A phenylalanine in a loop of ACR, an archaeal protein, is the landmark of this binding site. Two helices of a 66-residue minibinder meet around its ring, while the binder's N-terminal tail lies against a nearby stretch of the same loop.

Target sequence: MVRKVLKVDNKIIMKKVLFAKTTLERTKGLMFENEKKFDYALVFEFPTESKIRSSLHMLFVFFPIDVLFLNKNKIVVDKVTLTPFTPNYTPKKASKYVIEMPKGKAKGVKLGQKASWD

Starting binder: QRYLKVKADFPEIYKKVAQFVKGEISESELRDFLKKNVFPEMDEDDSEELVSFVVENAKEIKKKIQ

Backbone model:
């Protein structure tokens, strides 16, 4: 099986991608993850495109992360770096996908660019 | 949707976990707190798995500092 990679406008951003599709998986997210083992992008897929329902928590996440928020067409609509213990973050625009990755990995990504992981 | 309806704020949650790590409250007390205050509006099986997930990680922290 070919390992999926995260690309933004055809540039590879992360060479390993994991998915959080169920409510349980999305709630766990990166809780208690070891920063040294966090070498992947975690893609959250939500049932609907929403501003509030795609909001994130950093409960039990102990290192900073880069985050991309994507609309249903996988266009980047918000980008943020979240720090440990940050209260709930709500994206600037309605999102259907959220991508969490190590701090710095989204550095060159700009709003309006298209992500893919196929 | 990623939505966590928490009846306790983050400082209170971290304090409770710290009390468990220090031996000031039991595993049972921590489980009850998490079930009622951190994961109350989830499917019962998901809630139990998340509670256990937090408790098992707190146990690992407790072992490392003893």
């Amino acid at each position: 099986m070919v390992r999926k990679v995260l690309k933004v406008d055809n540039k590879i951003i992360m060479k390993k991608v994991l998915f959080a599709k169920t409510t349980l998986e999305r709630t766990k997210g990166l809780m208690f993850e070891n920063e040294k083992k966090f070498d992947y992008a975690l893609v959250f897929e939500f049932p609907t495109e929403s501003k509030i329902r795609s909001s994130l928590h950093m409960l039990f996440v102990f290192f900073p992360i880069d985050v991309l928020f994507l609309n249903k067409n996988k266009i980047v609509v918000d980008k943020v770096t979240l720090t440990p213990f940050t209260p709930n973050y709500t994206p600037k625009k309605a999102s259907k996908y959220v991508i969490e990755m190590p701090k710095g990995k989204a550095k060159g990504v700009k709003l309006g660019q298209k992500a893919s992981w196929d | 949707q990623r939505y966590l309806k928490v009846k306790a704020d983050f400082p209170e949650i971290y304090k409770k976990v710290a009390q468990f790590v220090k031996g000031e409250i039991s595993e049972s007390e921590l489980r009850d707190f998490l079930k009622k205050n951190v994961f109350p509006e989830m499917d019962e099986d998901d809630s139990e798995e998340l509670v256990s997930f937090v408790v098992e990680n707190a146990k690992e922290i407790k072992k490392k500092i003893q």

All the structures and outcomes here come from prediction, and none has been confirmed by experiment.

That phenylalanine is target F60. At the start, binder F10, I13, Y14 and V17 in helix 1 cover target M58, L59 and F60. In helix 3, binder E49, L50, F53, V54 and N57 run along a surface made of target L24, T27, K28, M31, F32 and F60. Each step changes the parent, meaning the best design so far, and is compared with it.

## Step 1: Y14I+D46G+F53D

With Y14I+D46G+F53D, the design ranks far lower than the parent. Binder Y14 normally rests on target L59 and F60 and hydrogen-bonds to the F60 backbone. Binder F53 covers target K28, M31 and F32, while binder D46 only grazes the target.

The variant has no reliable placement, so its contacts are unknown. Losing two aromatic rings and putting a carboxylate against a greasy patch is a plausible cause, and glycine may also weaken helix 3, but these effects cannot be separated.

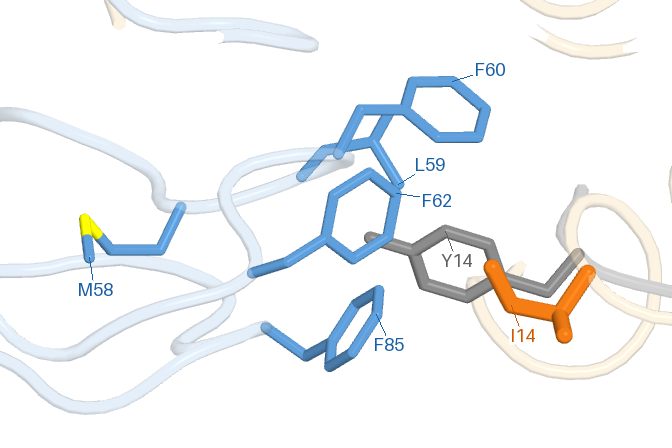
Y14I near target L59, F60 and F62, with the old side chain in gray, the new one in orange and target residues in blue. Here and below, any dashes link polar atoms that lie close in one sampled model; the description keeps to bonds found in a majority of the models.

## Step 2: Q1G

Q1G ranks about level with the parent. The binder's first residue gives up its contact with target R53 and forms a backbone-to-backbone hydrogen bond with target H57. Binder R2 also gains a hydrogen bond to that histidine, and binder F10 reaches target F85. However, binder R2 now sits close to the like-charged target R26, which may offset the gains. The change is not kept.

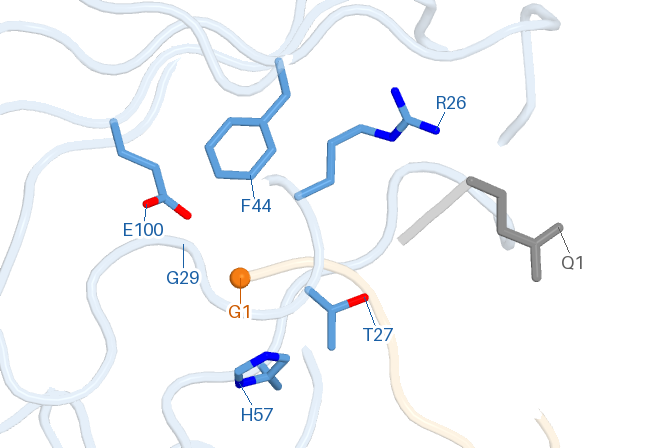
Q1G near target R26, H57 and E100, with the old binder overlaid on the new pose.

## Step 3: E49I

E49I leaves the ranking essentially unchanged. In helix 3, the binder's glutamate leans on target L24 and forms a salt bridge with target K28. Isoleucine keeps the leucine contact but cannot pair with the lysine. Elsewhere, binder F10 picks up target H57 and binder F39 picks up target T27. Either the salt bridge is worth little or the new packing makes up for it, and the parent stays.

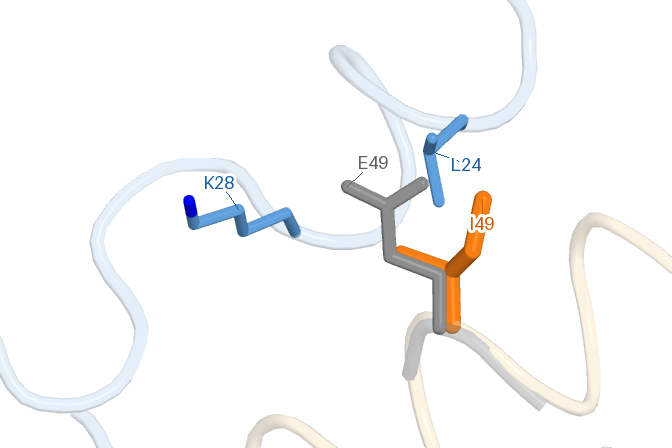
E49I beside target L24 and K28.

## Step 4: R2D+L4M+V54K

The combination R2D+L4M+V54K ranks much lower. In the parent's tail, R2 touches target F46 and L4 touches target H57, while binder V54 fits against target F32 and F60. No trustworthy pose emerges for the variant. Burying a lysine's charge beside two phenylalanines is likely to be costly, though the tail changes could contribute too.

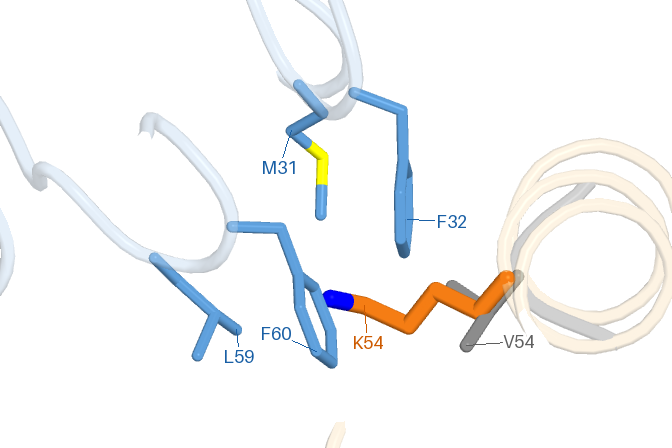
V54K among target M31, F32, L59 and F60, with the variant overlaid on the parent's pose.

## Step 5: N57H

N57H ranks about the same as the parent and is set aside. At this helix 3 position, both asparagine and histidine lie against target F32. The binder's tail gains some contacts, Q1 with target F46 and R2 with target F44 and L56, without any clear benefit. Position 57 appears to tolerate a modestly larger polar side chain.

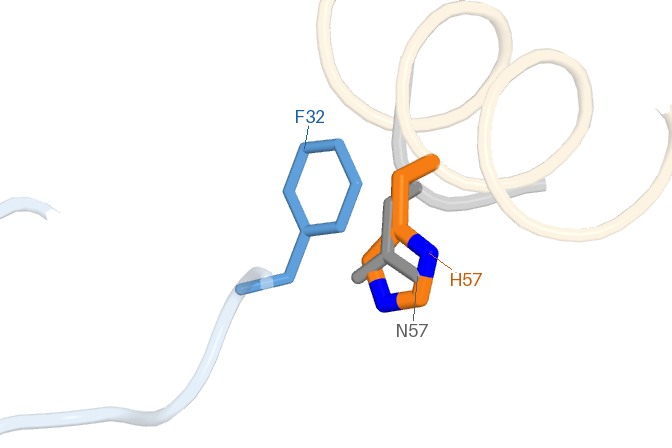
N57H next to target F32.

## Step 6: I13Y+V17Y+N57W

I13Y+V17Y+N57W puts the design far lower in the ranking. Binder I13 and V17 are compact side chains that meet target F60, with I13 also on target L59, and binder N57 meets target F32. All three become large aromatics, and the prediction no longer settles on a binding mode. Crowding around the target's phenylalanines is a reasonable guess, with no single change identifiable as the cause.

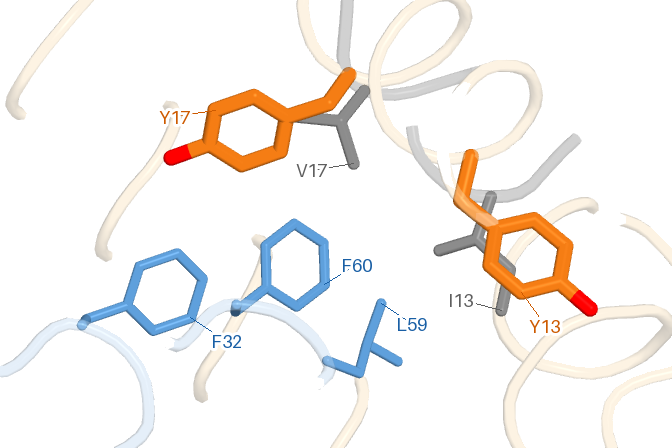
V17Y and I13Y with target F32, L59 and F60.

## Step 7: V38I

V38I ranks neither appreciably higher nor lower. The valine in binder helix 2 hardly reaches target L59, and isoleucine's extra carbon closes the gap. The added contact seems too small to matter, so the parent keeps valine.

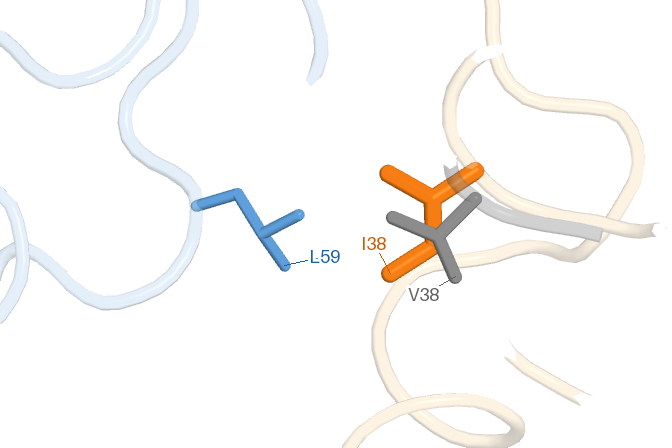
V38I beside target L59.

## Step 8: I13M+F39D+F53L

The variant carrying I13M+F39D+F53L ranks far lower. It alters binder I13, on target L59 and F60, and binder F53, on target K28, M31 and F32. It also puts a charge at binder F39, a loop residue that skims target T27 and M31.

The resulting pose is too uncertain to read. Leucine may fill the space less well than a ring, and aspartate may disturb the binder's own packing, but neither idea is tested alone.

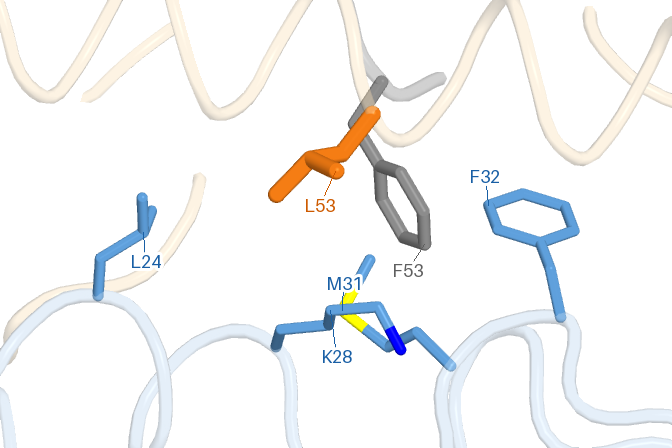
F53L with target L24, K28, M31 and F32.

## Step 9: M42Q

After M42Q, the ranking holds roughly steady. The methionine, in a binder loop, rests on target T27, whereas glutamine only brushes target T23 and T27. Binder L50 also loses its contact with target K28. These contacts apparently contribute little, and the parent remains in place.

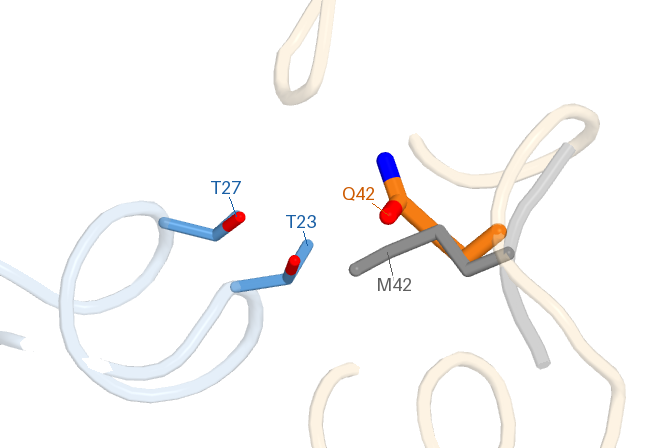
M42Q near target T23 and T27.

## Step 10: I13A+E49F+N57I

I13A+E49F+N57I ranks much lower than the parent. Alanine removes most of the side chain that binder I13 presents to target L59 and F60. The other changes put hydrophobic groups where binder E49 meets target L24 and K28 and where binder N57 meets target F32.

The variant cannot be placed with confidence. Since positions 49 and 57 each tolerate a different single change, I13A is a natural suspect, but those results do not clear phenylalanine or isoleucine.

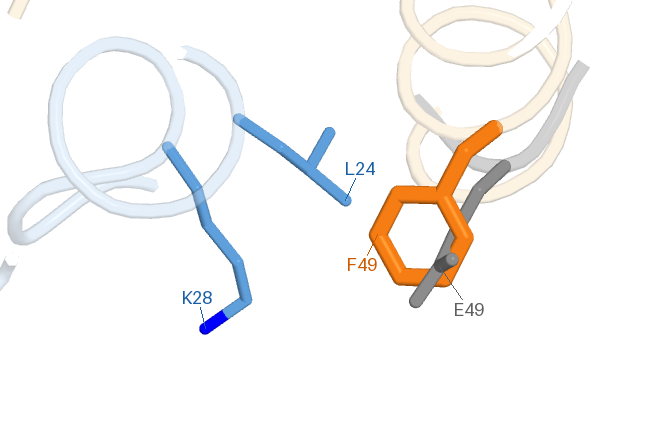
E49F beside target L24 and K28.

## Step 11: R2T+F39I+V54Q

Together, R2T+F39I+V54Q rank far lower. They affect binder R2 on target F46, binder F39 at the edge of the interface, and binder V54 on target F32 and F60. There is no dependable pose to inspect. As in step 4, a polar side chain replaces valine at an aromatic patch, which suggests that position 54 prefers to be nonpolar, although both steps include other changes.

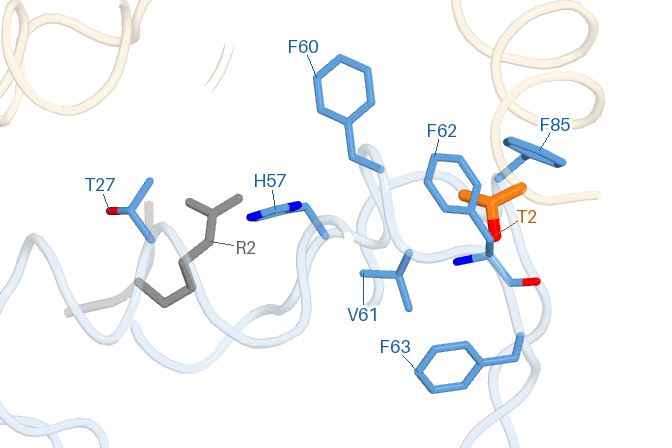
R2T with target T27, H57, F60 and F85, with the variant overlaid on the parent's pose.

## Step 12: R2M+F10M+Y14F

R2M+F10M+Y14F ranks on a par with the parent. Binder M2 keeps the contact with target F46, adds target R26 and T27, and makes backbone hydrogen bonds to target R26 and H57. Binder Q1 settles against target G29 and L30.

In helix 1, binder M10 keeps target L59 and trades target M58 for F85 and P87. Binder F14 still covers target L59 and F60 and adds F85, but without a hydroxyl it loses the hydrogen bond to the F60 backbone. Gains in the tail may be cancelled by that loss. The variant is not adopted.

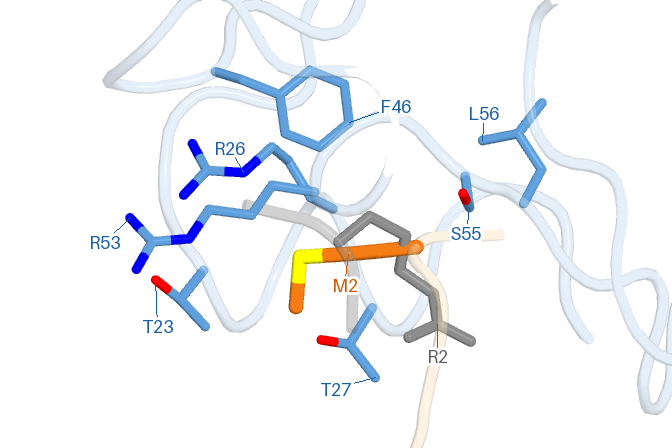
R2M near target R26, T27 and F46.

## Step 13: R2E+F39I+F53I

The design with R2E+F39I+F53I ranks lower. It reverses the charge of binder R2, next to target F46, and replaces the rings of binder F39 and F53 with isoleucine. Its placement is uncertain, so new contacts offer no explanation. Every variant lacking binder F53 so far ranks lower, which fits a need for a broad ring over target M31 and F32 without proving it.

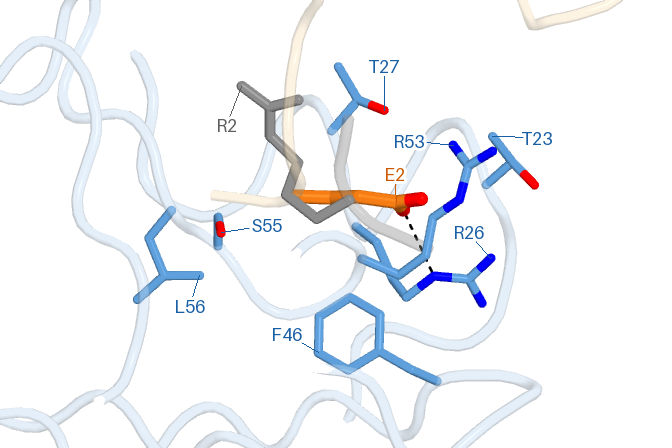
R2E near target R26, F46 and R53.

## Step 14: R2Q+L4F+F10M

R2Q+L4F+F10M ranks far higher and becomes the new parent. Binder Q2 retains target F46, lies along target R26 and hydrogen-bonds to it, both backbone to backbone and through a further bond. It also makes a backbone hydrogen bond to target H57. A neutral amide should suit the neighbourhood of an arginine better than another positive charge does.

Where binder L4 touches only target H57, F4 spans target T27, M31 and H57. Binder M10 sits on target L59 and P87, and binder Q1 gains target G29 and L30, including a hydrogen bond to the L30 backbone.

Step 12 also has F10M and a similarly anchored tail, yet shows no gain. The difference could lie in the glutamine, the new ring, the retained Y14 or some combination of them.

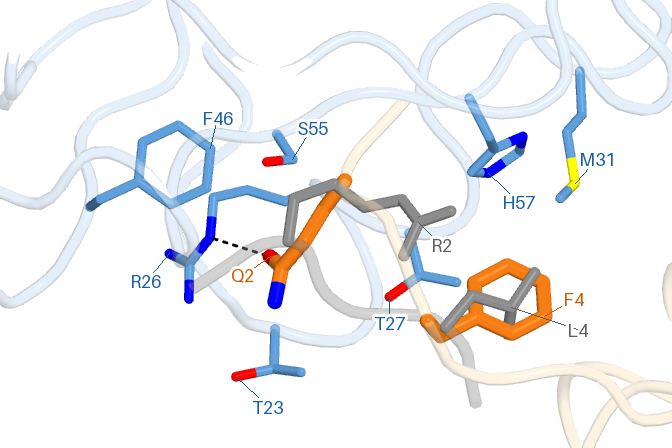
R2Q and L4F with target R26, T27, M31, F46 and H57.

## Step 15: Q1G

On this parent, Q1G ranks higher and is carried forward. Binder Q1 is tucked among target K28, G29, L30, H57 and V61, with hydrogen bonds to target L30, H57 and E100. Glycine sheds the side-chain packing but bonds to H57 and E100 through its backbone. Binder Y3 gains target P87, while binder Q2 loses its bond to target H57.

Glycine's small size and flexibility may let the tail sit with less strain. The same change is neutral in step 2, so its value evidently depends on the rest of the binder.

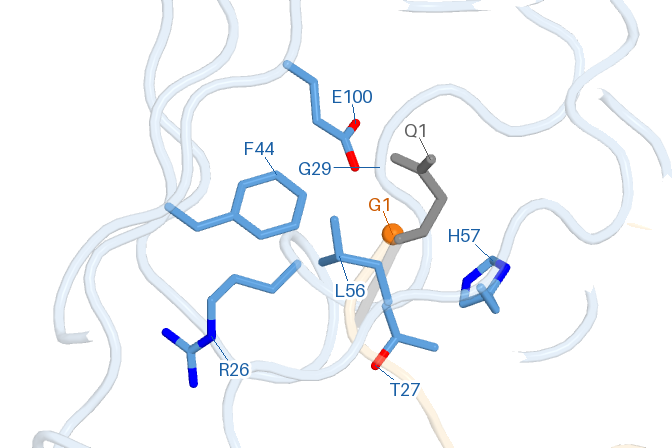
Q1G among target G29, H57 and E100.

## Step 16: Y3E

Y3E ranks far lower, and the parent stands. Binder Y3 pairs its backbone with that of target S55 and lies against target S55, L56, P87 and N88. Glutamate makes only glancing contact with target I52 and R53.

The effect spreads along the tail. Binder G1 loses its hydrogen bonds to target H57 and E100, and binder Q2 loses its backbone bond to target R26. A new contact between binder F39 and target T27 does not compensate. Since this is a single change, it gives good reason to think that the tyrosine helps hold the tail in register.

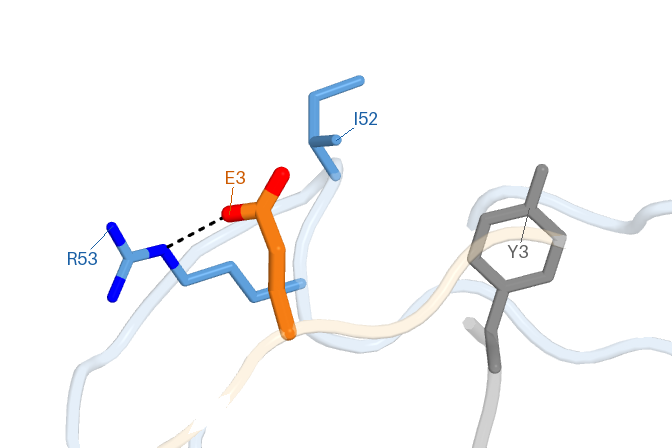
Y3E near target I52 and R53, with the old binder overlaid on the new pose.

## Step 17: Y3E+S52D+I61V

Y3E+S52D+I61V also ranks far lower than the parent. Binder E3 ends up on target I52 and R53, away from the tyrosine's site. Binder Q2 loses target F46 and its backbone bond to target R26, and binder M10 loses target F85.

In helix 3, binder position 52 has no lasting target contact before or after, and I61V removes only a faint touch on target F32. Given step 16, Y3E is probably enough to explain the drop.

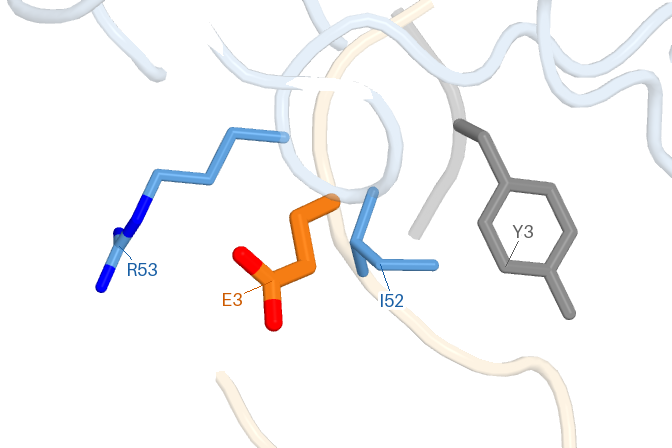
Y3E beside target I52 and R53, with the old binder superimposed on the new pose.

## The resulting design

The best design is the one from step 15. It carries Q1G+R2Q+L4F+F10M, ranks far higher than the start and has a confidently predicted interface.

Final binder: GQYFKVKADMPEIYKKVAQFVKGEISESELRDFLKKNVFPEMDEDDSEELVSFVVENAKEIKKKIQ

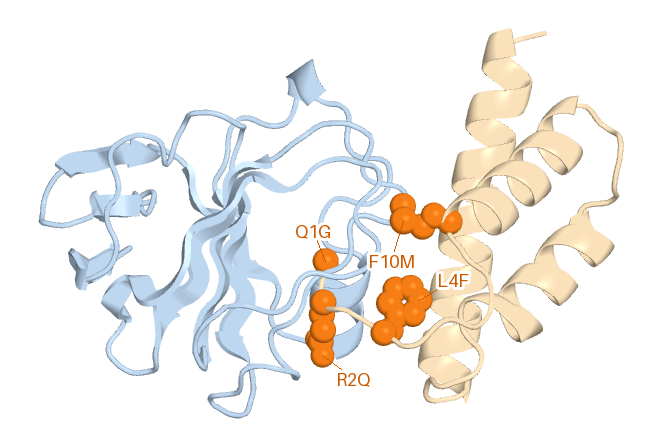
The whole final complex, with the target in pale blue, the binder in pale orange and side chains that differ from the start as orange spheres.

## What this target wants

The predictions favor a tail that hydrogen-bonds through its backbone to target R26, S55, H57 and E100. The preferred version has glycine at binder position 1, a neutral hydrogen-bonding side chain at 2, tyrosine at 3 against target L56, P87 and N88, and phenylalanine at 4 across target T27, M31 and H57. Single changes support the choices at positions 1 and 3, while those at 2, 4 and 10 are supported as a group.

The predictions also favor keeping the hydrophobic faces of the helices. Binder M10, I13, Y14 and V17 cover target L59 and F60, with Y14 adding a hydrogen bond. Binder L50, F53 and V54 cover the patch from target L24 to F32. Binder positions 38, 42, 49 and 57 each accept a substitution with little effect.

The clearest thing to avoid is glutamate in place of binder Y3. With less certainty, because the changes come in combinations, the predictions also disfavor polar side chains at position 54, loss of the ring at 53, bulky aromatics at 13 and 17, and trimming position 13 to alanine.